# Fitting a nanobody to the IS66 accessory protein TnpB

How do you grip a surface whose hydrophobic side chains are mostly small and whose borders are charged and polar? This site on the bacterial IS66 family insertion sequence element accessory protein TnpB poses that problem: a binder has to cover a valine-rich helix while accommodating nearby arginines, a glutamate and a polar loop. All structures and outcomes here are computed predictions, and none was measured.

Target: MIQVPAQASVFVMHESVSFRNGIDGLAAVARVVLGQVPMSGAFFVFRNRGRHMLRILYYDGGGFWLCTRRLSKGRFSNWPTGDGTQPCSPLLARDLQVLIWGGDPSSCSFPELWRKIA

Starting nanobody (VHH): EVQLVESGGGLVQPGGSLTLSCAASGFTISSYSMAWYRQAPGKKRELVAGIDTEGTTFYMDSVKGRFTISRDNAKNSVYLQMNSLRAEDTAVYYCAAIDPKRLSGLYWGQGTLVTVSS

Modelled complex:
């Protein structure tokens, strides 16, 4: 299982993409469509057109990782879609864990976020 | 003031071609990734194609091989050549500029209508 640091930047692309795109293709999507730096260390999350697979692209300082999860049953039906004016949604690392399992992050109860001691 | 103005839309028969243009003012496109989106009646706005500052392109599968995005930085303009048009390509087409410094930095044009019908 990929471990996503709690403070990681996570961007979930609203549009489904063809998974014929490999690492280079999805890095180009992050750059061209999301306006992000593929080598920044952020986690870029994509759903295939069949909605039964997701991929996570990230750069660890020495190389790219492309992690693929295919659901045994069902689809990623609770995908962030926005209002059509933005190409992606930022996500907390904890919400990504809910999404990876096909859940709905907006339906989860979490402890309130705290301002830390300054 | 940042502006994007699309032109070139119209009525065309299936199998026909159109070239859309997007003229930018108030900023220089040379520093921006540019994209075309479209919105069909009753549907959400969807990505069509994108092009980054170095000319790397990305196409959604529904248009790949039929549409070509290009940029002319000297004219501060972006183009979408649409060939082999189908009824499903009927939509309002929007030009967008992606601000590389922020996620929500899409600047939008007002759109140009493309109708593909007999």
């Amino acid at each position: 299982m990929i471990q996503v640091p709690a403070q990681a930047s996570v961007f979930v692309m609203h549009e489904s993409v063809s998974f014929r795109n490999g690492i280079d293709g999805l890095a180009a999507v992050a750059r061209v469509v999301l306006g992000q730096v593929p080598m920044s260390g952020a986690f870029f999350v994509f759903r295939n057109r069949g909605r039964h697979m997701l991929r996570i692209l990230y750069y660890d300082g020495g190389g790219f990782w492309l992690c693929t999860r295919r659901l045994s049953k069902g689809r990623f039906s609770n995908w962030p879609t926005g209002d059509g004016t933005q190409p992606c949604s930022p996500l907390l690392a904890r919400d990504l864990q809910v999404l990876i399992w096909g859940g709905d992050p907006s339906s989860c109860s979490f402890p309130e976020l705290w301002r830390k001691i300054a | 003031e940042v502006q994007l103005v699309e032109s070139g839309g119209g009525l065309v028969q299936p199998g026909g071609s159109l070239t859309l243009s997007c003229a930018a003012s108030g900023f220089t496109i040379s520093s921006y990734s540019m994209a075309w989106y479209r919105q069909a009646p009753g549907k959400k706005r969807e990505l069509v194609a994108g092009i980054d500052t170095e000319g790397t392109t990305f196409y959604m599968d529904s248009v790949k091989g039929r549409f070509t995005i290009s940029r002319d930085n000297a004219k501060n303009s972006v183009y979408l050549q649409m060939n082999s048009l189908r009824a499903e390509d009927t939509a309002v087409y929007y030009c967008a500029a992606i601000d590389p410094k922020r996620l929500s930095g899409l600047y939008w044009g007002q759109g140009t209508l493309v109708t593909v019908s007999s």

Numbering runs sequentially along each chain, with no antibody scheme, and edited residues are always the binder's.

## The helix face and the CDR3 rim

Trial 1 puts phenylalanine in place of Ile98, and predicted binding drops sharply. This CDR3 isoleucine rests against target Val33, whereas the variant has no reliable placement. The ring may be too bulky for that space.

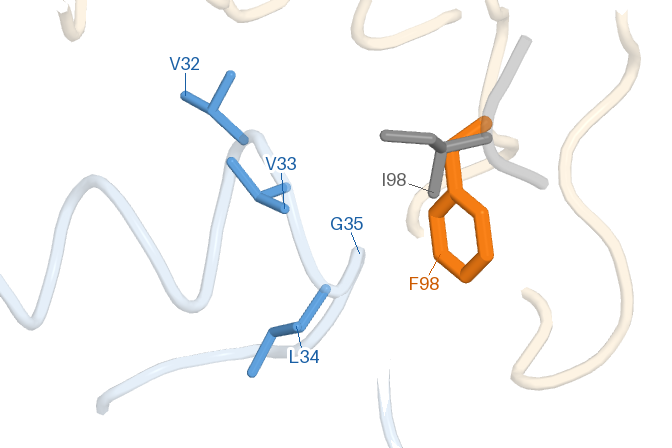
Phenylalanine (new, orange) in place of Ile98 (old, gray), with target Val32, Val33, Leu34 and Gly35 in blue. In every panel, a dashed line is a polar contact in that particular model; the discussion ignores those that don't recur across predictions.

Trial 2 has serine in place of Asp52, proline of Leu103, glycine of Ser104 and isoleucine of Leu106, and predicted binding is about the same as for the running best, still the starting design. Position 52 gives up its salt bridge to target Arg31, and 103 leaves target Phe11 and Pro90. Ile106 keeps target Pro87, and binder Met60 gains target Glu15, perhaps compensating. The edits are not kept.

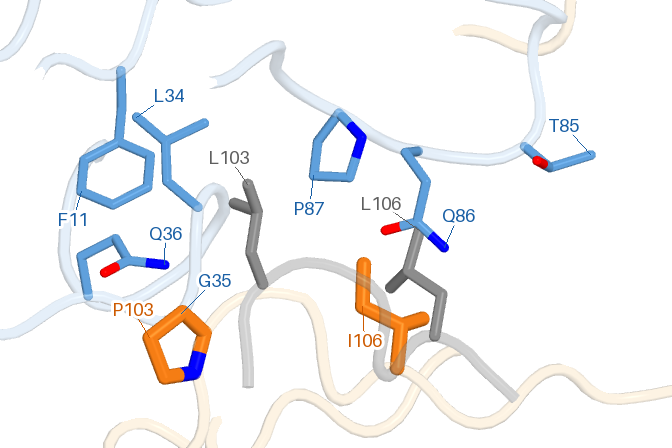
Proline in place of Leu103 and isoleucine of Leu106, near target Phe11, Gln36 and Pro87.

Trial 3 examines valine in place of Ser33, tyrosine of Phe58, and serine of both Asp99 and Leu106. Modelled binding is greatly diminished. Originally Ser33 meets target Val32, Phe58 target Val29, and Leu106 target Gln86 and Pro87. The variant docks too uncertainly to show which change matters.

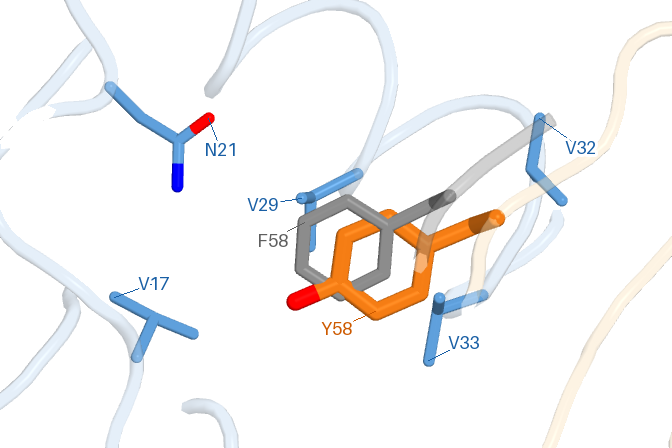
Tyrosine in place of Phe58, near target Asn21, Val29 and Val33.

If trial 4's alanine in place of both Phe58 and Leu106, lysine of Leu103 and glycine of Ser104 are applied, binding is expected to go down steeply. No dependable complex emerges. Stripping hydrophobic cover from target Val29, Phe11 and Pro87 at once is a plausible cause.

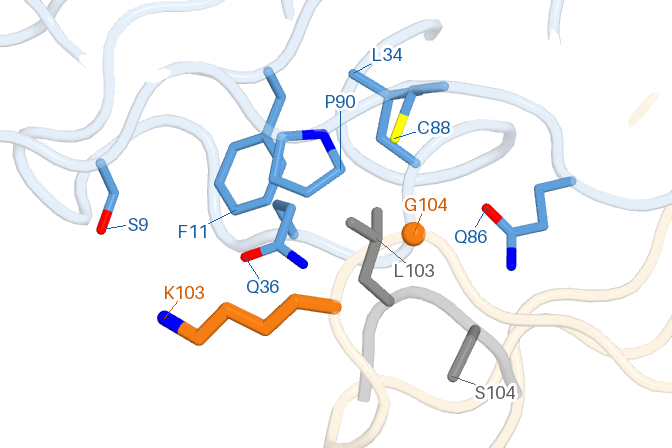
Lysine in place of Leu103 and glycine of Ser104, near target Phe11, Gln86 and Pro90.

Once trial 5 puts isoleucine in place of Thr53, leucine of Lys101, alanine of Leu103 and glycine of Ser104, the predicted interaction is undermined. Thr53 and Lys101 have no lasting contacts to lose, while Leu103 lies on target Phe11 and Ser104 on target Gln86. Trial 2 tolerates changes at the latter pair, and this variant's placement is uncertain, so the contacts leave the loss unexplained.

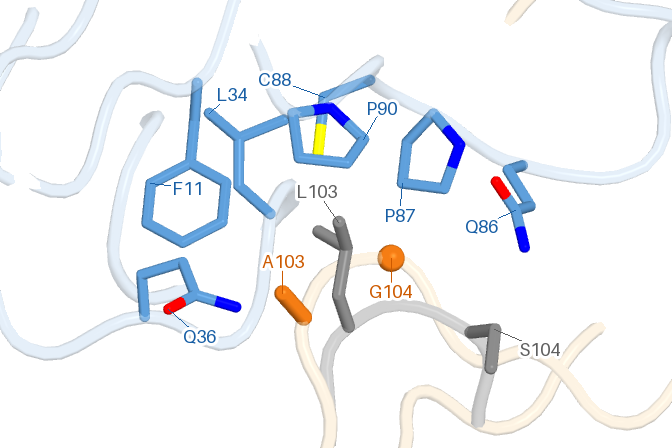
Alanine in place of Leu103 and glycine of Ser104, near target Phe11 and Gln86.

## Around the target's Arg31 and Val32

The trial 6 binder, bearing methionine in place of Asp52, is predicted to fall far short of the running best. Asp52 pairs with target Arg31 and leans on target Val32; the variant finds no settled position. Since serine also removes the charge in trial 2, methionine's bulk may be the greater problem.

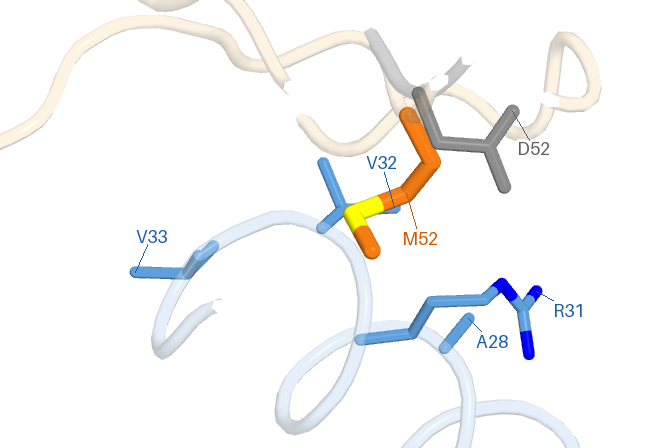
Methionine in place of Asp52, overlaid on the earlier pose near target Arg31 and Val32.

Given arginine in place of Ser33, leucine of Ile51, glutamate of Asp52 and valine of Thr56, computed binding drops heavily in trial 7. The original residues all touch or graze target Val32. Longer side chains at 33 and 52 could crowd it, though there is no trustworthy geometry to confirm that.

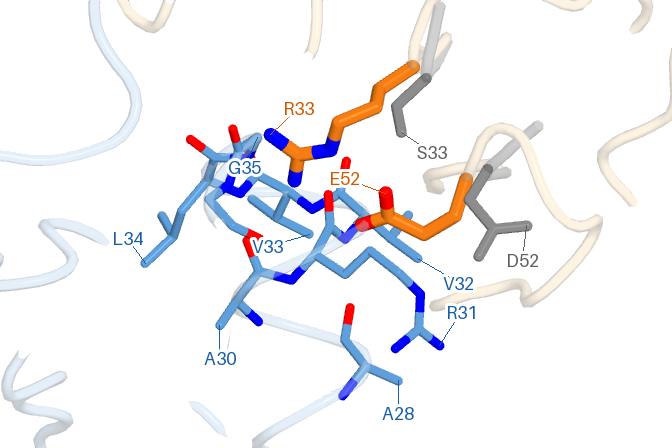
Arginine in place of Ser33 and glutamate of Asp52, overlaid on the earlier pose near target Arg31 and Val32.

With methionine in place of Ile51, phenylalanine of Thr56, valine of Leu103 and asparagine of Ser104, predicted binding in trial 8 is far weaker than for the running best. Thr56 skims target Ala28, Arg31 and Val32, where a ring might not fit, and valine may fall short of target Phe11. The new contacts cannot be assigned.

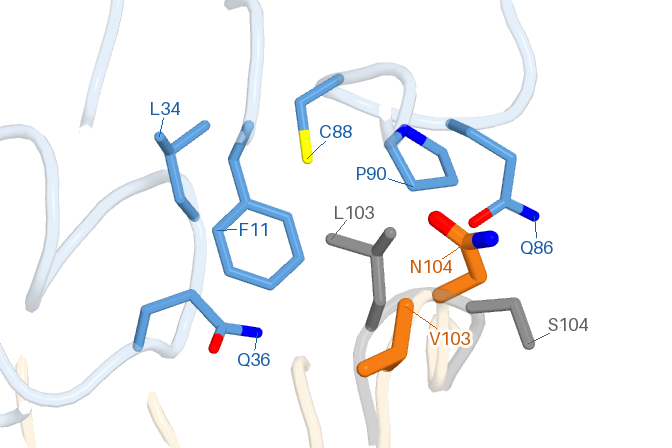
Asparagine in place of Ser104 and valine of Leu103, overlaid on the earlier pose near target Phe11 and Gln86.

Trial 9 examines isoleucine in place of Gly50, tyrosine of Phe58, leucine of Pro100 and lysine of Ser104. Expected binding is severely diminished. Gly50 lies close to target Val32, and Pro100 to target Gly35. Every edit adds volume, which may be why no convincing complex forms.

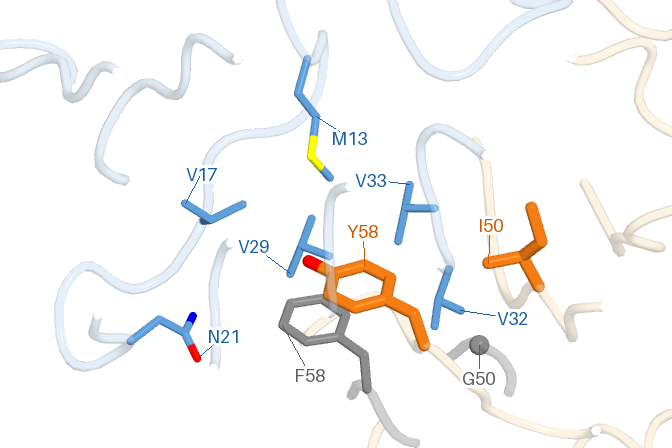
Tyrosine in place of Phe58 and isoleucine of Gly50, near target Val29, Val32 and Val33.

If arginine in place of Ser33 is applied alone, as in trial 10, predicted binding goes down. The small CDR1 serine sits against target Val32, and the variant's position is unresolved. Arginine is long and would bring positive charge near target Arg31, so size or repulsion could be responsible.

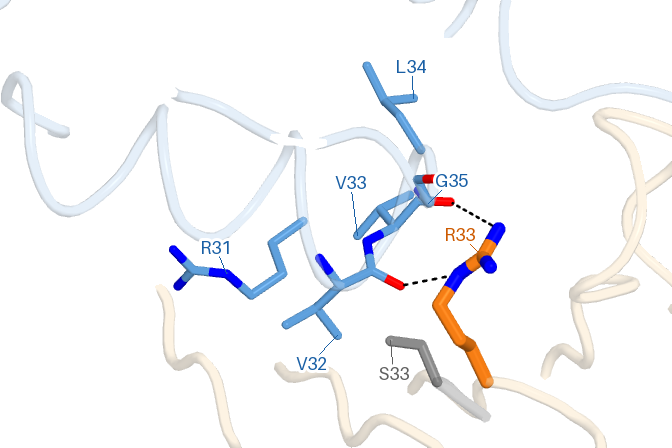
Arginine in place of Ser33, near target Arg31, Val32 and Gly35.

## From the target's helix to its Thr85 loop

Once trial 11 puts serine in place of Asp52, arginine of Lys101, lysine of Leu103 and isoleucine of Leu106, the modelled interaction weakens. The edits at 52 and 106 also appear in the neutral trial 2, making a lysine beside hydrophobic target Phe11 a reasonable suspect. It is not isolated, however, and the docking is unreliable.

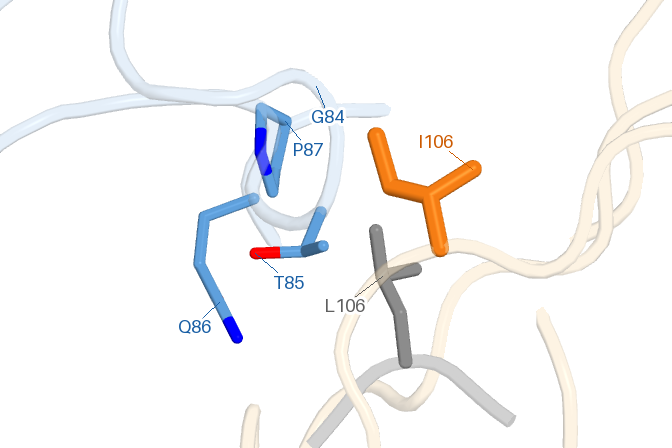
Isoleucine in place of Leu106, near target Thr85, Gln86 and Pro87.

The trial 12 binder, bearing glutamate in place of Ser33, badly underperforms the running best in the prediction. No well-defined arrangement replaces serine's contact with target Val32. Both charges now fare poorly here, which suggests size as the shared problem.

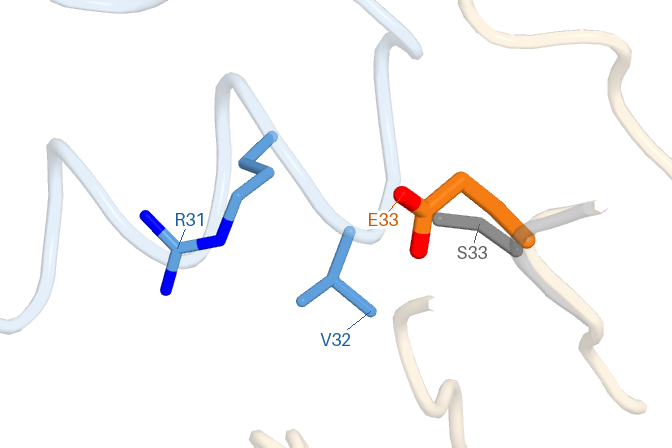
Glutamate in place of Ser33, overlaid on the earlier pose near target Arg31 and Val32.

Given serine in place of Asp52, aspartate of Glu54, leucine of Thr57 and tyrosine of Gly105, predicted binding rises in trial 13. Ser52 stays against target Val32, while previously idle position 54 takes over the salt bridge to target Arg31. Leu57 only brushes the helix. Where glycine made no lasting contact, Tyr105 lies along target Thr85, Gln86 and Pro87, with a backbone-to-backbone hydrogen bond to Thr85.

Elsewhere, binder Ser33 hydrogen-bonds to the backbone of target Val32, and binder Glu46 trades an unfavorable neighbor, target Glu15, for a salt bridge to target Arg49. Better loop coverage and charge pairing probably help, though no single edit can take the credit. All four carry forward in the new running best.

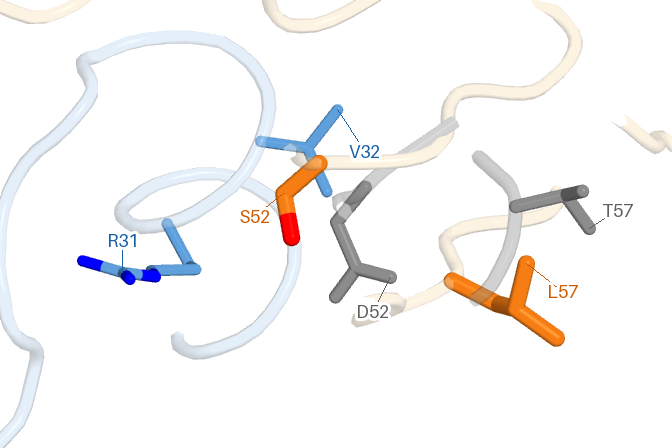
Serine in place of Asp52 and leucine of Thr57, near target Arg31 and Val32.

With alanine in place of Leu106, predicted binding in trial 14 is stronger than for the running best. By now Leu106 has no persistent target contact, and neither does alanine. Binder Tyr37 loses its contact with target Glu15, which does not explain the gain. The edit is carried forward.

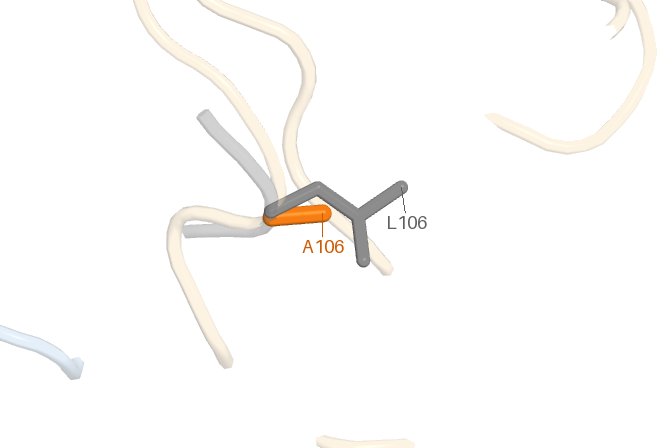
Alanine in place of Leu106, with no target residue near enough to draw.

## The target's Phe11 patch and neighboring surfaces

Trial 15 examines methionine in place of Ile51, phenylalanine of Leu57, isoleucine of Leu103 and tyrosine of Ser104. Computed binding is greatly diminished. Leu103 spans target Phe11 and Cys88, but isoleucine retains only Phe11. Tyr104 gains target Gln86, Cys88 and Pro90, yet binder Ser33 and Thr53 lose their hydrogen bonds to target Val32 and Arg31. The extra packing may come at the expense of seating on the helix.

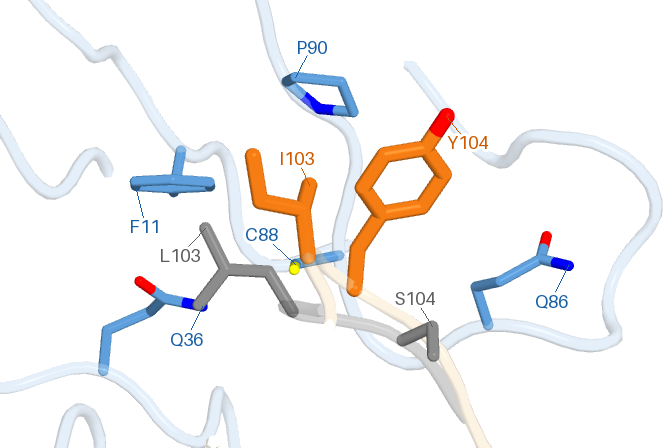
Isoleucine in place of Leu103 and tyrosine of Ser104, with the old binder overlaid on the new pose, near target Phe11, Cys88 and Pro90.

If serine in place of Leu103 is applied, as in trial 16, binding is expected to go down. Serine hydrogen-bonds to target Gln36 and the backbone of target Leu34, but abandons target Phe11 and Cys88. Binder Pro100 also comes away from target Gly35. Polar bonds, for which water competes, apparently do not repay the lost hydrophobic burial.

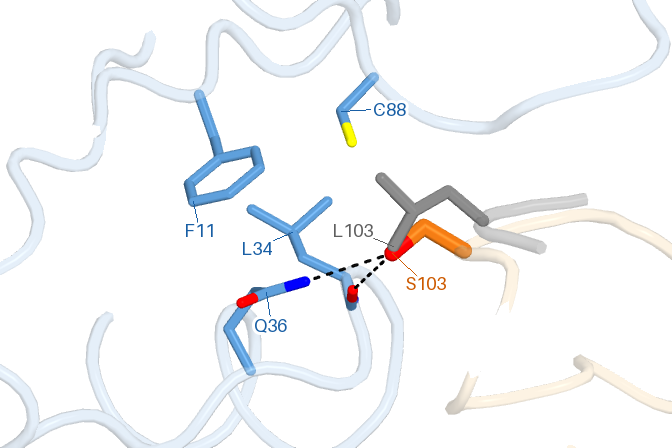
Serine in place of Leu103, near target Phe11, Leu34, Gln36 and Cys88.

Once trial 17 puts methionine in place of Ser33, isoleucine of Thr56, leucine of Ser104 and phenylalanine of Tyr105, the predicted interaction is severely undermined. Positions 56, 104 and 105 keep their contacts. Met33 spreads from target Val32 to Gly35 but loses serine's hydrogen bond, and target Glu15 and Arg31 lose their links to binder Arg45 and Thr53. Bulk at 33 is again a likely contributor.

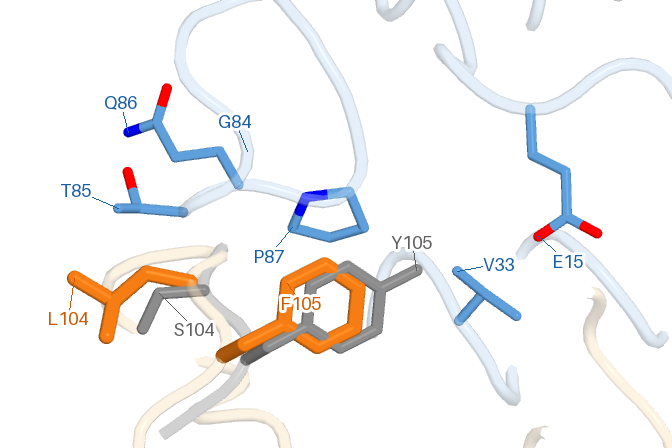
Phenylalanine in place of Tyr105 and leucine of Ser104, near target Thr85, Gln86 and Pro87.

The trial 18 binder, bearing threonine in place of Leu57, alanine of Phe58, proline of Leu103 and glycine of Ser104, is modelled as far inferior to the running best. Ala58 touches target Val32 instead of covering Ala28 and Val29, and Pro103 keeps target Phe11 but exchanges Cys88 for Gln36. Binder Arg45 and Glu46 lose their salt bridges, suggesting that the whole nanobody shifts.

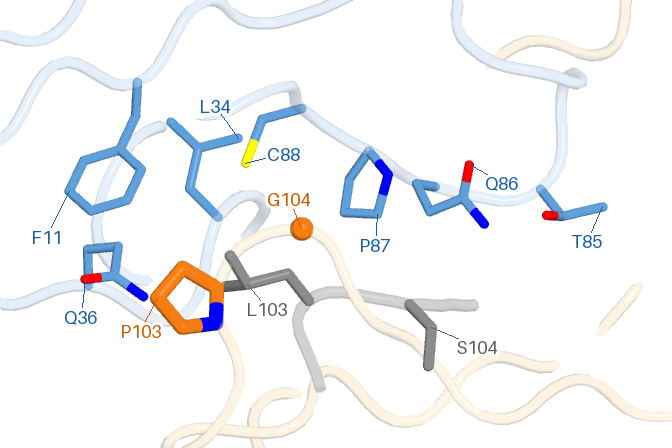
Proline in place of Leu103 and glycine of Ser104, near target Phe11, Gln36 and Cys88.

Given leucine in place of Gly50, predicted binding drops sharply in trial 19. Glycine just grazes target Val32, and the variant cannot be placed with any certainty. As with isoleucine in trial 9, a side chain here probably takes space the helix needs.

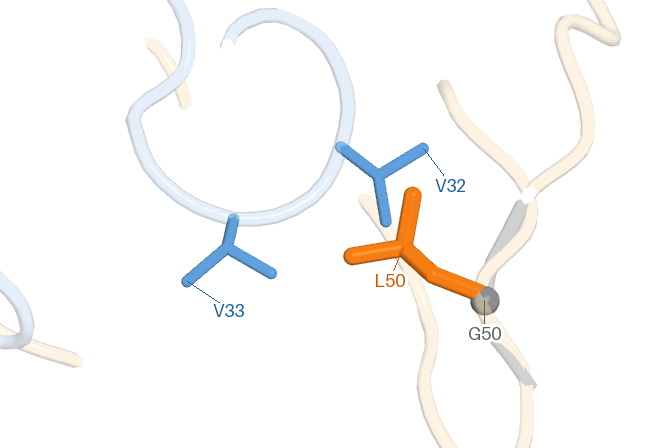
Leucine in place of Gly50, overlaid on the earlier pose near target Val32 and Val33.

## The whole interface

The overall best is the trial 14 design, with Ser52, Asp54, Leu57, Tyr105 and Ala106. It is predicted to bind far better than the start, although confidence in its interface is only moderate.

Final sequence: EVQLVESGGGLVQPGGSLTLSCAASGFTISSYSMAWYRQAPGKKRELVAGISTDGTLFYMDSVKGRFTISRDNAKNSVYLQMNSLRAEDTAVYYCAAIDPKRLSYAYWGQGTLVTVSS

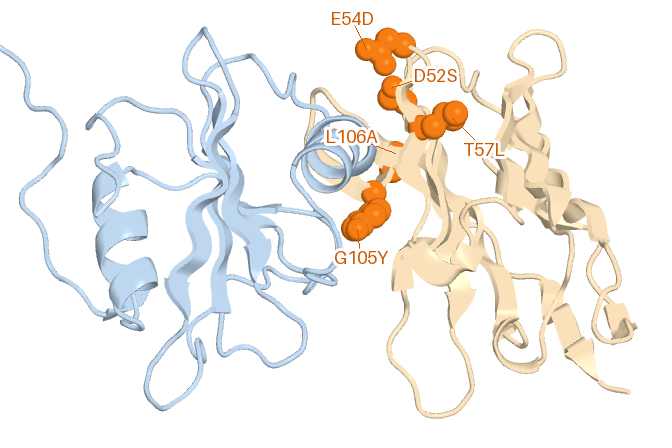
The final complex, with the target pale blue, the binder pale orange and side chains that differ from the start as orange spheres.

The predictions favor small binder residues around target Val32: glycine at 50 and serine at 33 and 52, with Ser33 bonding to the target backbone. Larger hydrophobic groups sit around that center, with Phe58 on target Ala28 and Val29, Ile98 on target Val33, and Leu103 on target Phe11 and Cys88.

At the edges, the favored design lays an aromatic residue at 105 along target Thr85 to Pro87, and prefers alanine to leucine at 106. It also matches charges, pairing Asp54 with target Arg31, and framework Arg45 and Glu46 with target Glu15 and Arg49, although these pairings and Tyr105 are never tested alone.

The predictions argue against long side chains at 33, 50 and 52, phenylalanine at 98, and a small polar residue at 103. They also discourage adding packing where it costs hydrogen bonds to the helix or the framework's salt bridges.